# Engineering a nanobody against a bacterial HepT-like protein

The nanobody covered a helical surface of a bacterial HepT-like domain-containing protein, formed by segments near the two ends of the target's chain. There, charged side chains lay among leucines and valine.

Target sequence: MNVERLREEIEFGLSNLDRIYSHILTFKDADVDRQILQSALSYECIGYFNAIEHLIIRFLKNMGKPVPTGPASHRDALHLFKNVLKEQGIDSAEDVMRFIEEMMAFRHVATKIYGFLLDWNKLKAIVEEVGTMHPLTKELFTRLLVTLS

Starting nanobody: QVQLQESGGGLVQAGGSLRLSCAASEHTSSIFAVGWFRQAPGKEREFVAAIYLALGDTYYADSVKGRFTISRDNAKRTQYLQMSSLKPEDTAVYYCAALGPSGVRFREENVAYWGQGTQVTVSS

Computed backbone of the complex, before any changes:
Amino acid sequence: MNVERLREEIEFGLSNLDRIYSHILTFKDADVDRQILQSALSYECIGYFNAIEHLIIRFLKNMGKPVPTGPASHRDALHLFKNVLKEQGIDSAEDVMRFIEEMMAFRHVATKIYGFLLDWNKLKAIVEEVGTMHPLTKELFTRLLVTLS
Amino acid sequence: QVQLQESGGGLVQAGGSLRLSCAASEHTSSIFAVGWFRQAPGKEREFVAAIYLALGDTYYADSVKGRFTISRDNAKRTQYLQMSSLKPEDTAVYYCAALGPSGVRFREENVAYWGQGTQVTVSS
């Protein structure tokens, strides 16, 4: 795989992740109706996981791993990515991977129910965790990029 | 705006040691990584070392690996470059540099904030 193409794709993907993160930070403190806020934050949090998964898939492709398809593709991609991290000697990723799994679980629920059934307290907890875990998540992807370069 | 305050430069004999410091003057939530570049007379500015603030990952140029150590003091929000086994080739102006939130790799084009530079001179 061309290392320069991987760098460009990962840096672009991280810039997209940063943009979504910035929207979440801005929206969580906005003085708007809670129903509007809940819809906006749910959309951004779903997008946040999707951006993480896109980054994961770019790494899997670069390393010649099969990209999972089908109903369990998200879970399978995360499992393969955990193995990639282990293979590269990256052993301080457990908290970040747990966070990504929580984001996946949130996305699964948020895409399958009517938005008004989404638990506001669960959404607030996810938003708070994004606030804490974003820098660590970004640094994990940066570490892997440097390791493979 | 973040201002970077460098200290610790000076004149030292070959084989000696020196410690550079770089403190962020204000809000640190806008900094993803801090590190050092250096520029010798007539040469291009080059990467020396970096530390990423979230997980504490460190990276070094090959020319300084094993001799220089970058670290941070979380309580003081200050990063240090411990330079040991100094050589005349290490003579340069050393610049503290910081990546903003949108930076990824520690490269000159991604630097959001620069210090003024501090002279390190290693005499033979």

All structures and outcomes here were computed, so they are plausible predictions that no experiment has checked. Each variant was built from, and compared with, the best design so far, called the baseline. Numbering is sequential along each chain and follows no antibody scheme.

## 1. Tyr52Arg and Gly56Met

In the nanobody's CDR2 loop, Tyr52 rested against target Glu139 and Thr142, while the Gly56 backbone hydrogen-bonded to Glu139. Combining Tyr52Arg with Gly56Met was predicted to be strongly deleterious. The nanobody could no longer be placed reliably, and either mutation could have been responsible.

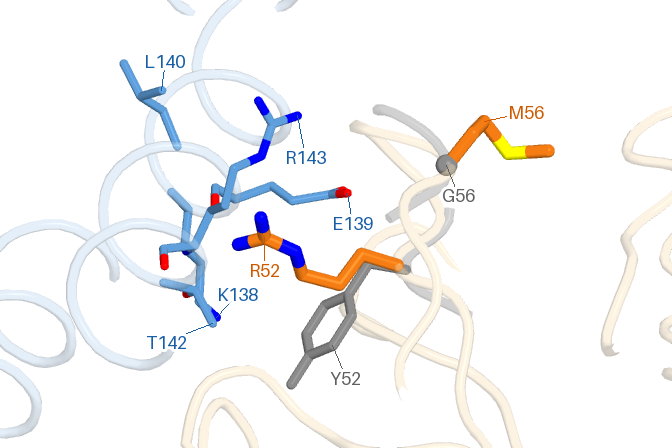
Tyr52Arg and Gly56Met laid onto the baseline pose near target Glu139 and Thr142, with old side chains gray, new ones orange and target residues blue. These views use one predicted model apiece and draw its polar contacts as dashes; the text follows the consensus of the predictions, so the two can differ.

## 2. Ser102Asp

Ser102, in CDR3, only grazed target Asp18 and Lys138. Ser102Asp was predicted to be strongly deleterious and left the binding mode uncertain. Repulsion between the new carboxylate and Asp18 was a plausible cause.

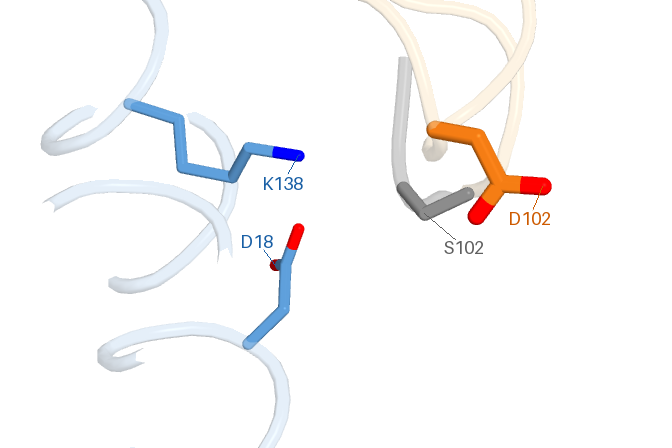
Ser102Asp beside target Asp18 and Lys138.

## 3. Ser102Leu and Gly103Ala

Ser102Leu replaced the same serine, and Gly103Ala altered its neighbor, whose backbone hydrogen-bonded to target Lys138. The pair was predicted to be highly deleterious, with no dependable placement. Added bulk at either position may have distorted the loop.

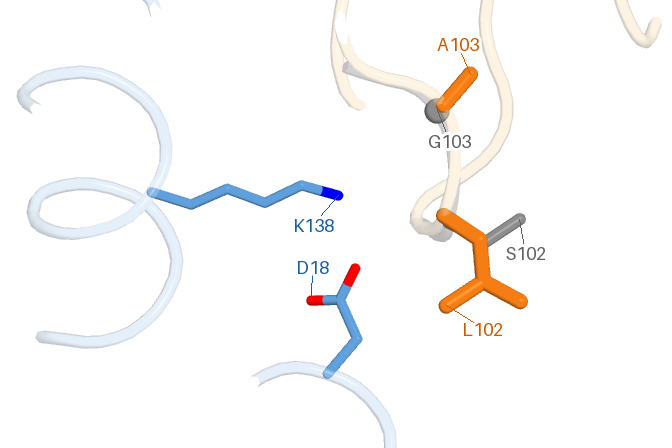
Ser102Leu and Gly103Ala near target Asp18 and Lys138.

## 4. Gly56Lys

Gly56Lys put a positive side chain on a CDR2 residue that met target Glu139 through its backbone. The predicted effect was strongly deleterious, and no well-defined complex emerged. Glycine adopts backbone angles that are difficult for other residues, and this turn may have needed them.

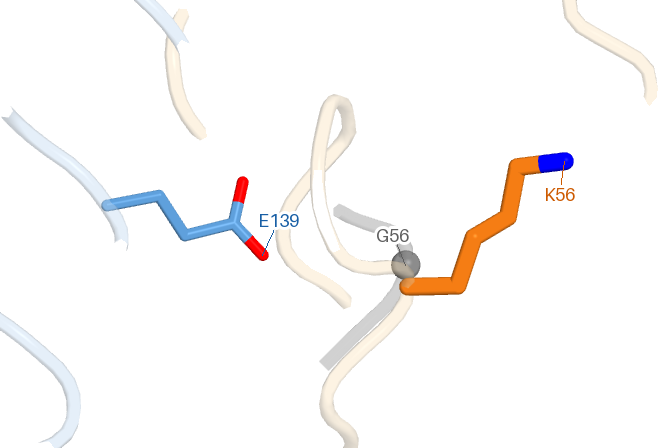
Gly56Lys laid onto the baseline pose beside target Glu139.

## 5. Phe32Leu and Arg105Leu

Phe32 in CDR1 lay against target Lys138 and Glu139, and Arg105 in CDR3 against the like-charged target Arg7. Together, Phe32Leu and Arg105Leu were predicted to be strongly deleterious. The docking became uncertain, and this variant alone could not separate their effects.

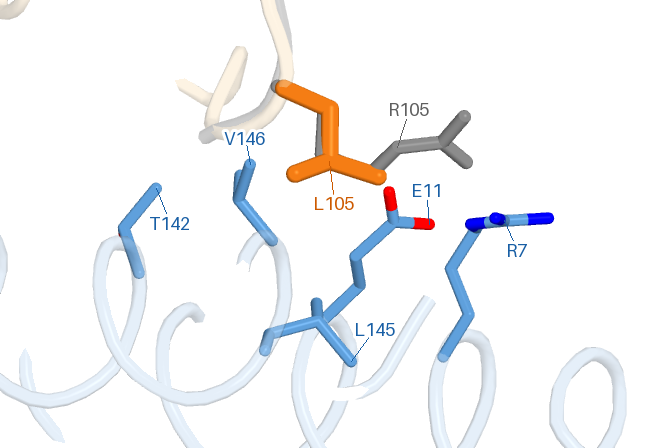
Arg105Leu near target Arg7, Glu11 and Leu145.

## 6. Tyr52Trp

Tyr52Trp enlarged the CDR2 ring that touched target Glu139 and Thr142. It was predicted to be highly deleterious and gave no trustworthy complex. Aromatic character was apparently insufficient, perhaps because the indole was too broad or lacked tyrosine's hydroxyl.

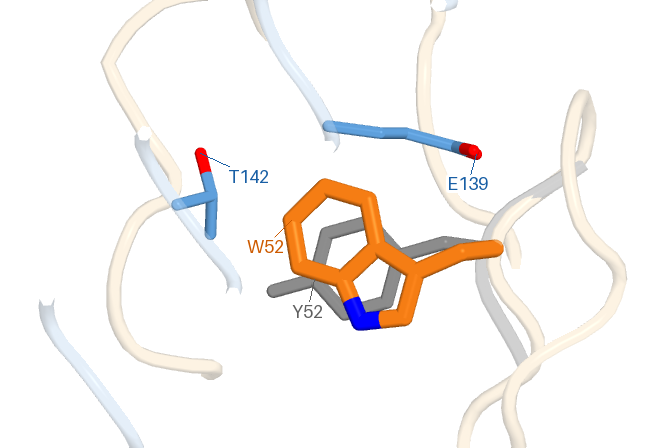
Tyr52Trp beside target Glu139 and Thr142.

## 7. Ser102Gln

Where serine brushed target Asp18 and Lys138, Ser102Gln introduced a longer, uncharged side chain. This was predicted to be deleterious. Glutamine kept only a faint contact with Lys138. The penalty was milder than with aspartate, suggesting that length was unwelcome here and negative charge more so.

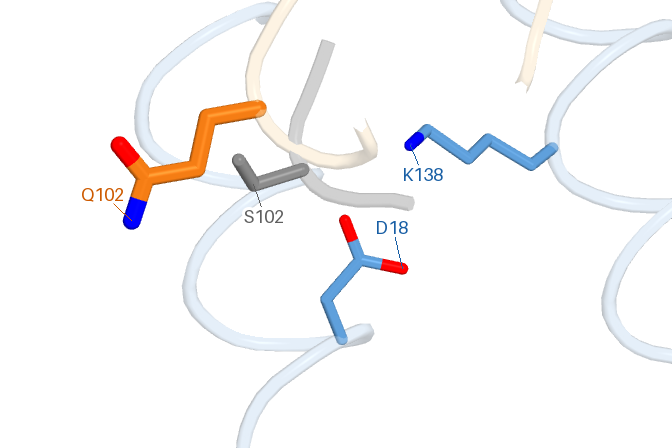
Ser102Gln near target Asp18 and Lys138.

## 8. Ser102Thr and Val104Ile

Ser102Thr added a methyl group near target Asp18 and Lys138, while Val104Ile extended a CDR3 side chain touching target Glu11, Leu14 and Thr142. The combination was predicted to be beneficial and became the baseline.

Thr102 retained serine's light contacts, and Ile104 met Glu11 and Leu14 but no longer Thr142. Isoleucine may have fitted Leu14 better, or branched threonine may have steadied the loop, but neither mutation was tested alone.

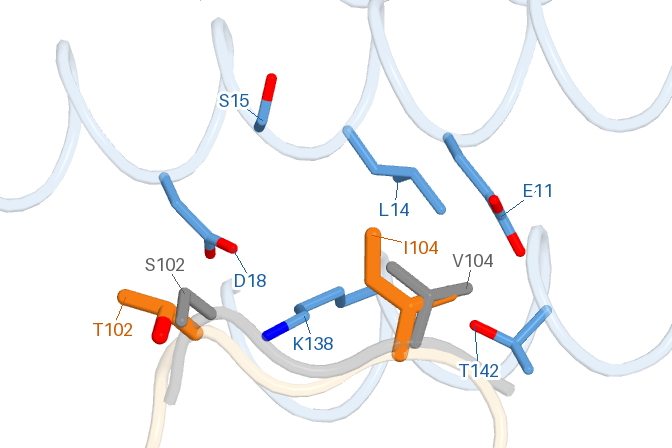
Ser102Thr and Val104Ile with target Glu11, Leu14, Asp18 and Lys138.

## 9. Ile104Thr

Ile104Thr placed a smaller, polar residue where isoleucine leaned on target Glu11 and Leu14. The mutation was predicted to be deleterious. Only the Leu14 contact survived, consistent with a need for enough nonpolar bulk to span the site.

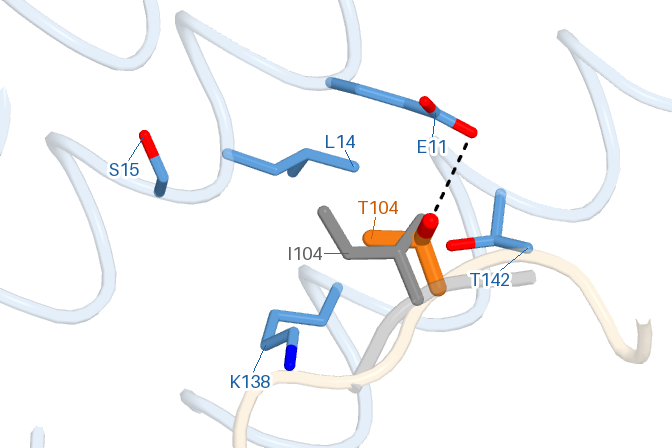
Ile104Thr near target Glu11 and Leu14.

## 10. Asn110Asp

Asn110, farther along CDR3, had no persistent contact with the target. Asn110Asp was predicted to be beneficial and joined Thr102 and Ile104 in the baseline. Aspartate made no steady contact either, so the contacts did not explain the gain.

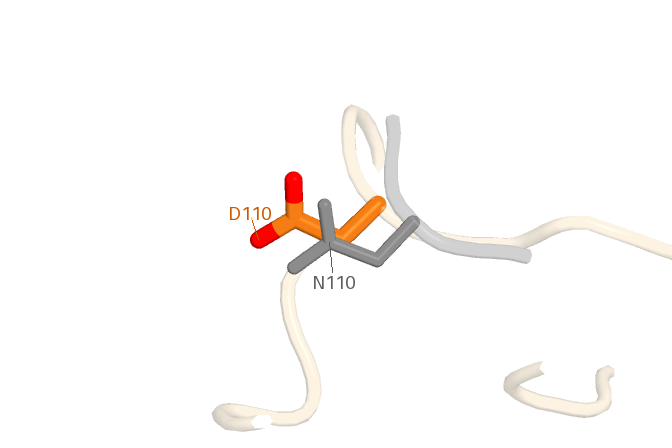
Asn110Asp, with no target residue close enough to be drawn.

## 11. Phe32Leu and Ala54Leu

Ala54 in CDR2 nestled against target Pro135, Leu136 and Glu139, hydrogen-bonding to the last through its backbone. Ala54Leu was paired with Phe32Leu, which removed the ring beside target Lys138 and Glu139. The variant was predicted to be strongly deleterious, and its position was unresolved. Crowding at 54, lost packing at 32, or both could account for this.

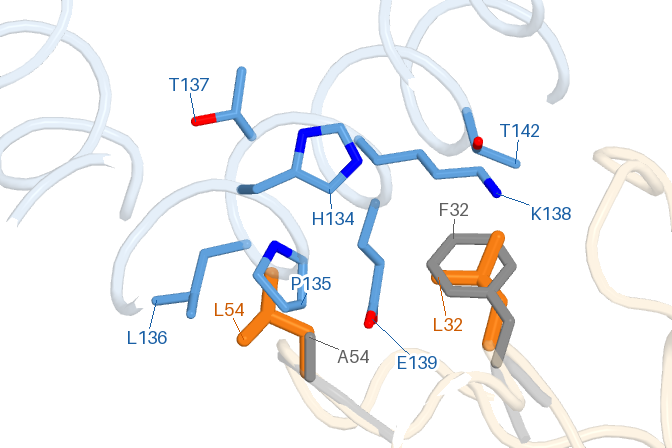
Phe32Leu and Ala54Leu laid onto the baseline pose near target Pro135, Leu136, Lys138 and Glu139.

## 12. Tyr52Asn and Leu55Ile

Tyr52Asn removed the ring from target Glu139 and Thr142. Leu55Ile reshaped a CDR2 residue that now touched target Leu136, Glu139 and Leu140, with a backbone hydrogen bond to Glu139. Jointly they were predicted to be highly deleterious, leaving no reliable pose. Either losing the ring or branching nearer the backbone may have unsettled CDR2.

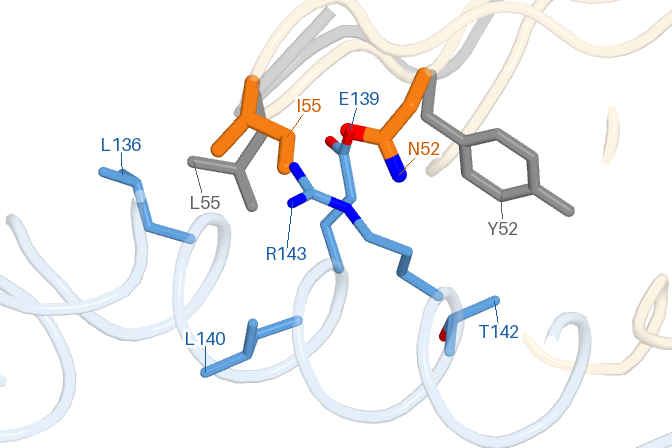
Tyr52Asn and Leu55Ile laid onto the baseline pose near target Leu136, Glu139 and Thr142.

## 13. Tyr59Lys

Tyr59 in CDR2 covered target Val146. A strongly deleterious effect was predicted for Tyr59Lys, which could not be docked with confidence. Flexible, charged lysine probably made a poor substitute for a flat ring against valine.

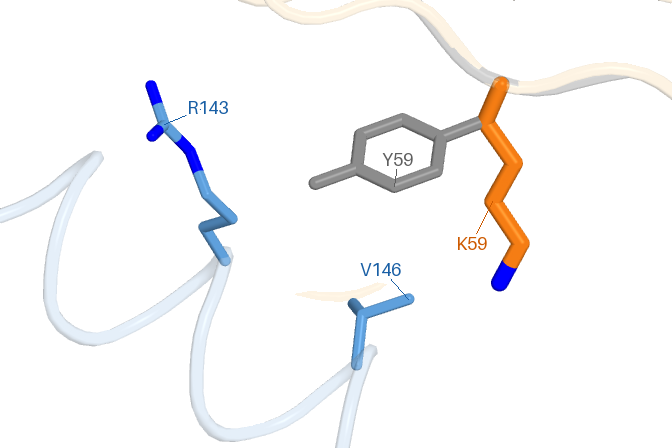
Tyr59Lys laid onto the baseline pose beside target Arg143 and Val146.

## 14. Leu55Arg

Leu55Arg introduced positive charge where leucine contacted target Leu136, Glu139 and Leu140. It was predicted to be strongly deleterious, with no clear binding mode. Any attraction to Glu139 may have been outweighed by the nonpolar surroundings and nearby target Arg143.

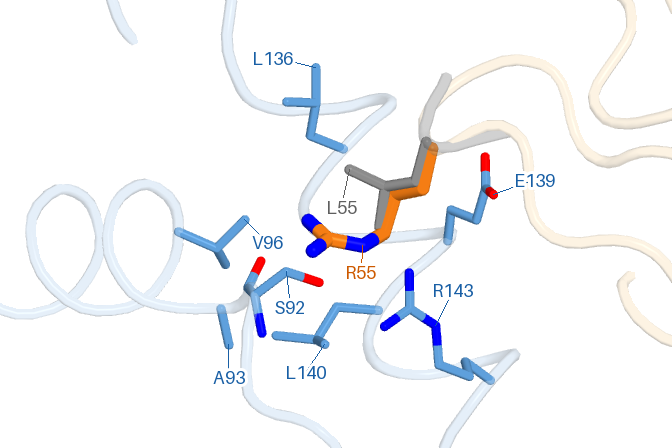
Leu55Arg laid onto the baseline pose near target Leu136, Glu139, Leu140 and Arg143.

## 15. Leu55Trp

Leu55Trp presented the same target patch with a large aromatic ring. The prediction was highly deleterious, and the placement doubtful. The site seemed to select for size and shape as well as nonpolar character.

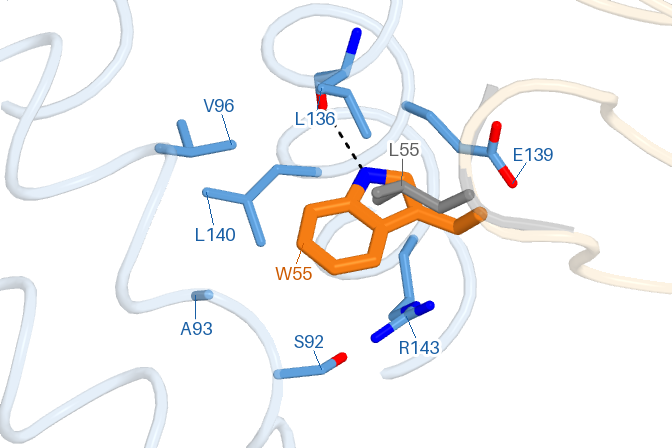
Leu55Trp near target Val96, Leu136 and Leu140.

## 16. Leu55Glu

Leu55Glu exchanged that leucine, beside target Glu139, for an acid. This mutation was predicted to be strongly deleterious and yielded no convincing complex. Charge repulsion may have compounded the loss of leucine's fit.

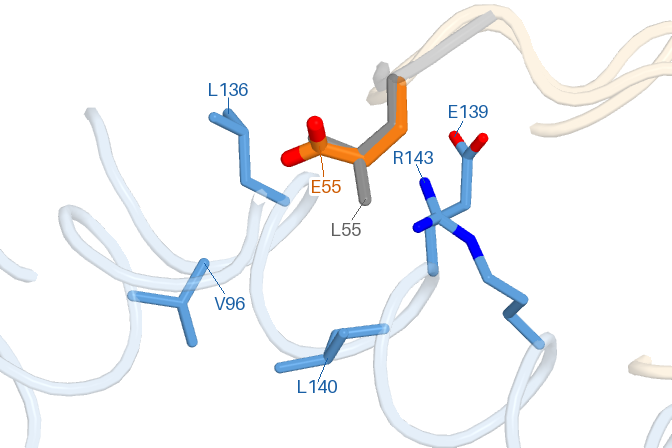
Leu55Glu laid onto the baseline pose near target Leu136, Glu139 and Leu140.

## 17. Arg105Lys

In the current baseline, Arg105 lay against target Arg7 and also formed a salt bridge with target Glu11. Arg105Lys was predicted to be strongly deleterious, leaving the interface undefined. Lysine may have kept the repulsion from Arg7 while losing arginine's reach and flat packing surface.

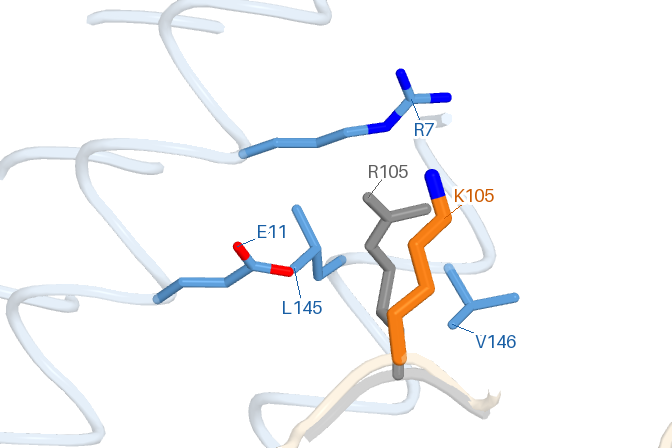
Arg105Lys laid onto the baseline pose near target Arg7 and Glu11.

## 18. Arg105Leu

Arg105Leu, now on its own, removed the charge that lay near target Arg7 and paired with target Glu11. It was predicted to be strongly beneficial and was retained.

Leu105 settled against target Arg7 and Leu145. The nanobody's Arg107 took over the salt bridge to Glu11, although it also approached Arg7, and nanobody Asp110 came near the like-charged Glu11. Nonpolar packing and the replacement bridge probably outweighed those repulsions. In hindsight, Phe32Leu was the likelier problem in variant 5, although the baseline had since changed.

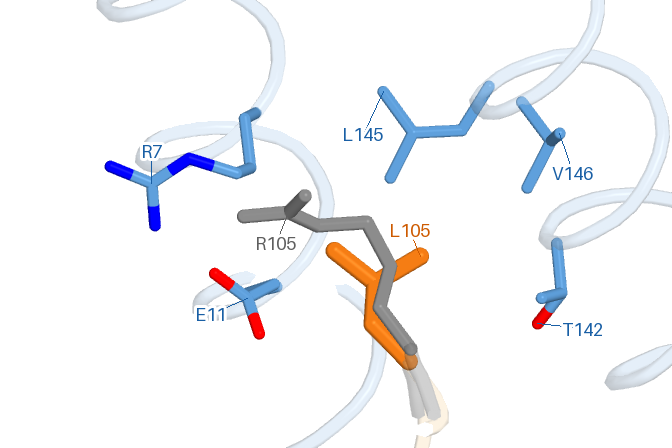
Arg105Leu with target Arg7, Glu11 and Leu145.

## The final design and the target's preferences

The best design carried Ser102Thr, Val104Ile, Arg105Leu and Asn110Asp, all in CDR3. Together they were predicted to be strongly beneficial relative to the start, and the interface was modelled with confidence.

Final nanobody: QVQLQESGGGLVQAGGSLRLSCAASEHTSSIFAVGWFRQAPGKEREFVAAIYLALGDTYYADSVKGRFTISRDNAKRTQYLQMSSLKPEDTAVYYCAALGPTGILFREEDVAYWGQGTQVTVSS

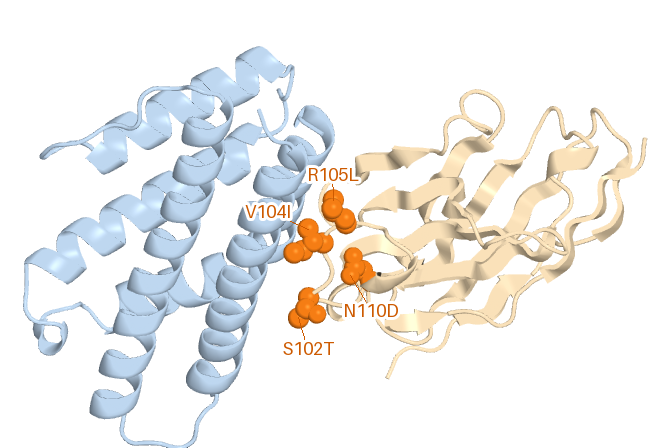
The final complex, with the target pale blue, the nanobody pale orange and side chains that differ from the start as orange spheres.

The predictions favored preserving the grip around target Glu139, where the backbone of nanobody residues 54 to 57 supplied hydrogen bonds, flanked by Phe32 and Tyr52. Position 55 favored leucine against target Leu136 and Leu140, position 56 glycine, and position 59 tyrosine against target Val146. Nanobody Asp57 paired with target Arg143, and the backbones of Pro101 and Gly103 held target Lys138, though none of these residues was mutated alone.

In CDR3, the predictions favored a small hydroxyl-bearing residue at 102, a branched nonpolar one at 104, leucine at 105 and aspartate at 110, with Arg107 available to meet target Glu11. They argued against tryptophan at 52 or 55, either charge at 55, lysine at 56, 59 or 105, an acidic or long side chain at 102, and a small polar one at 104.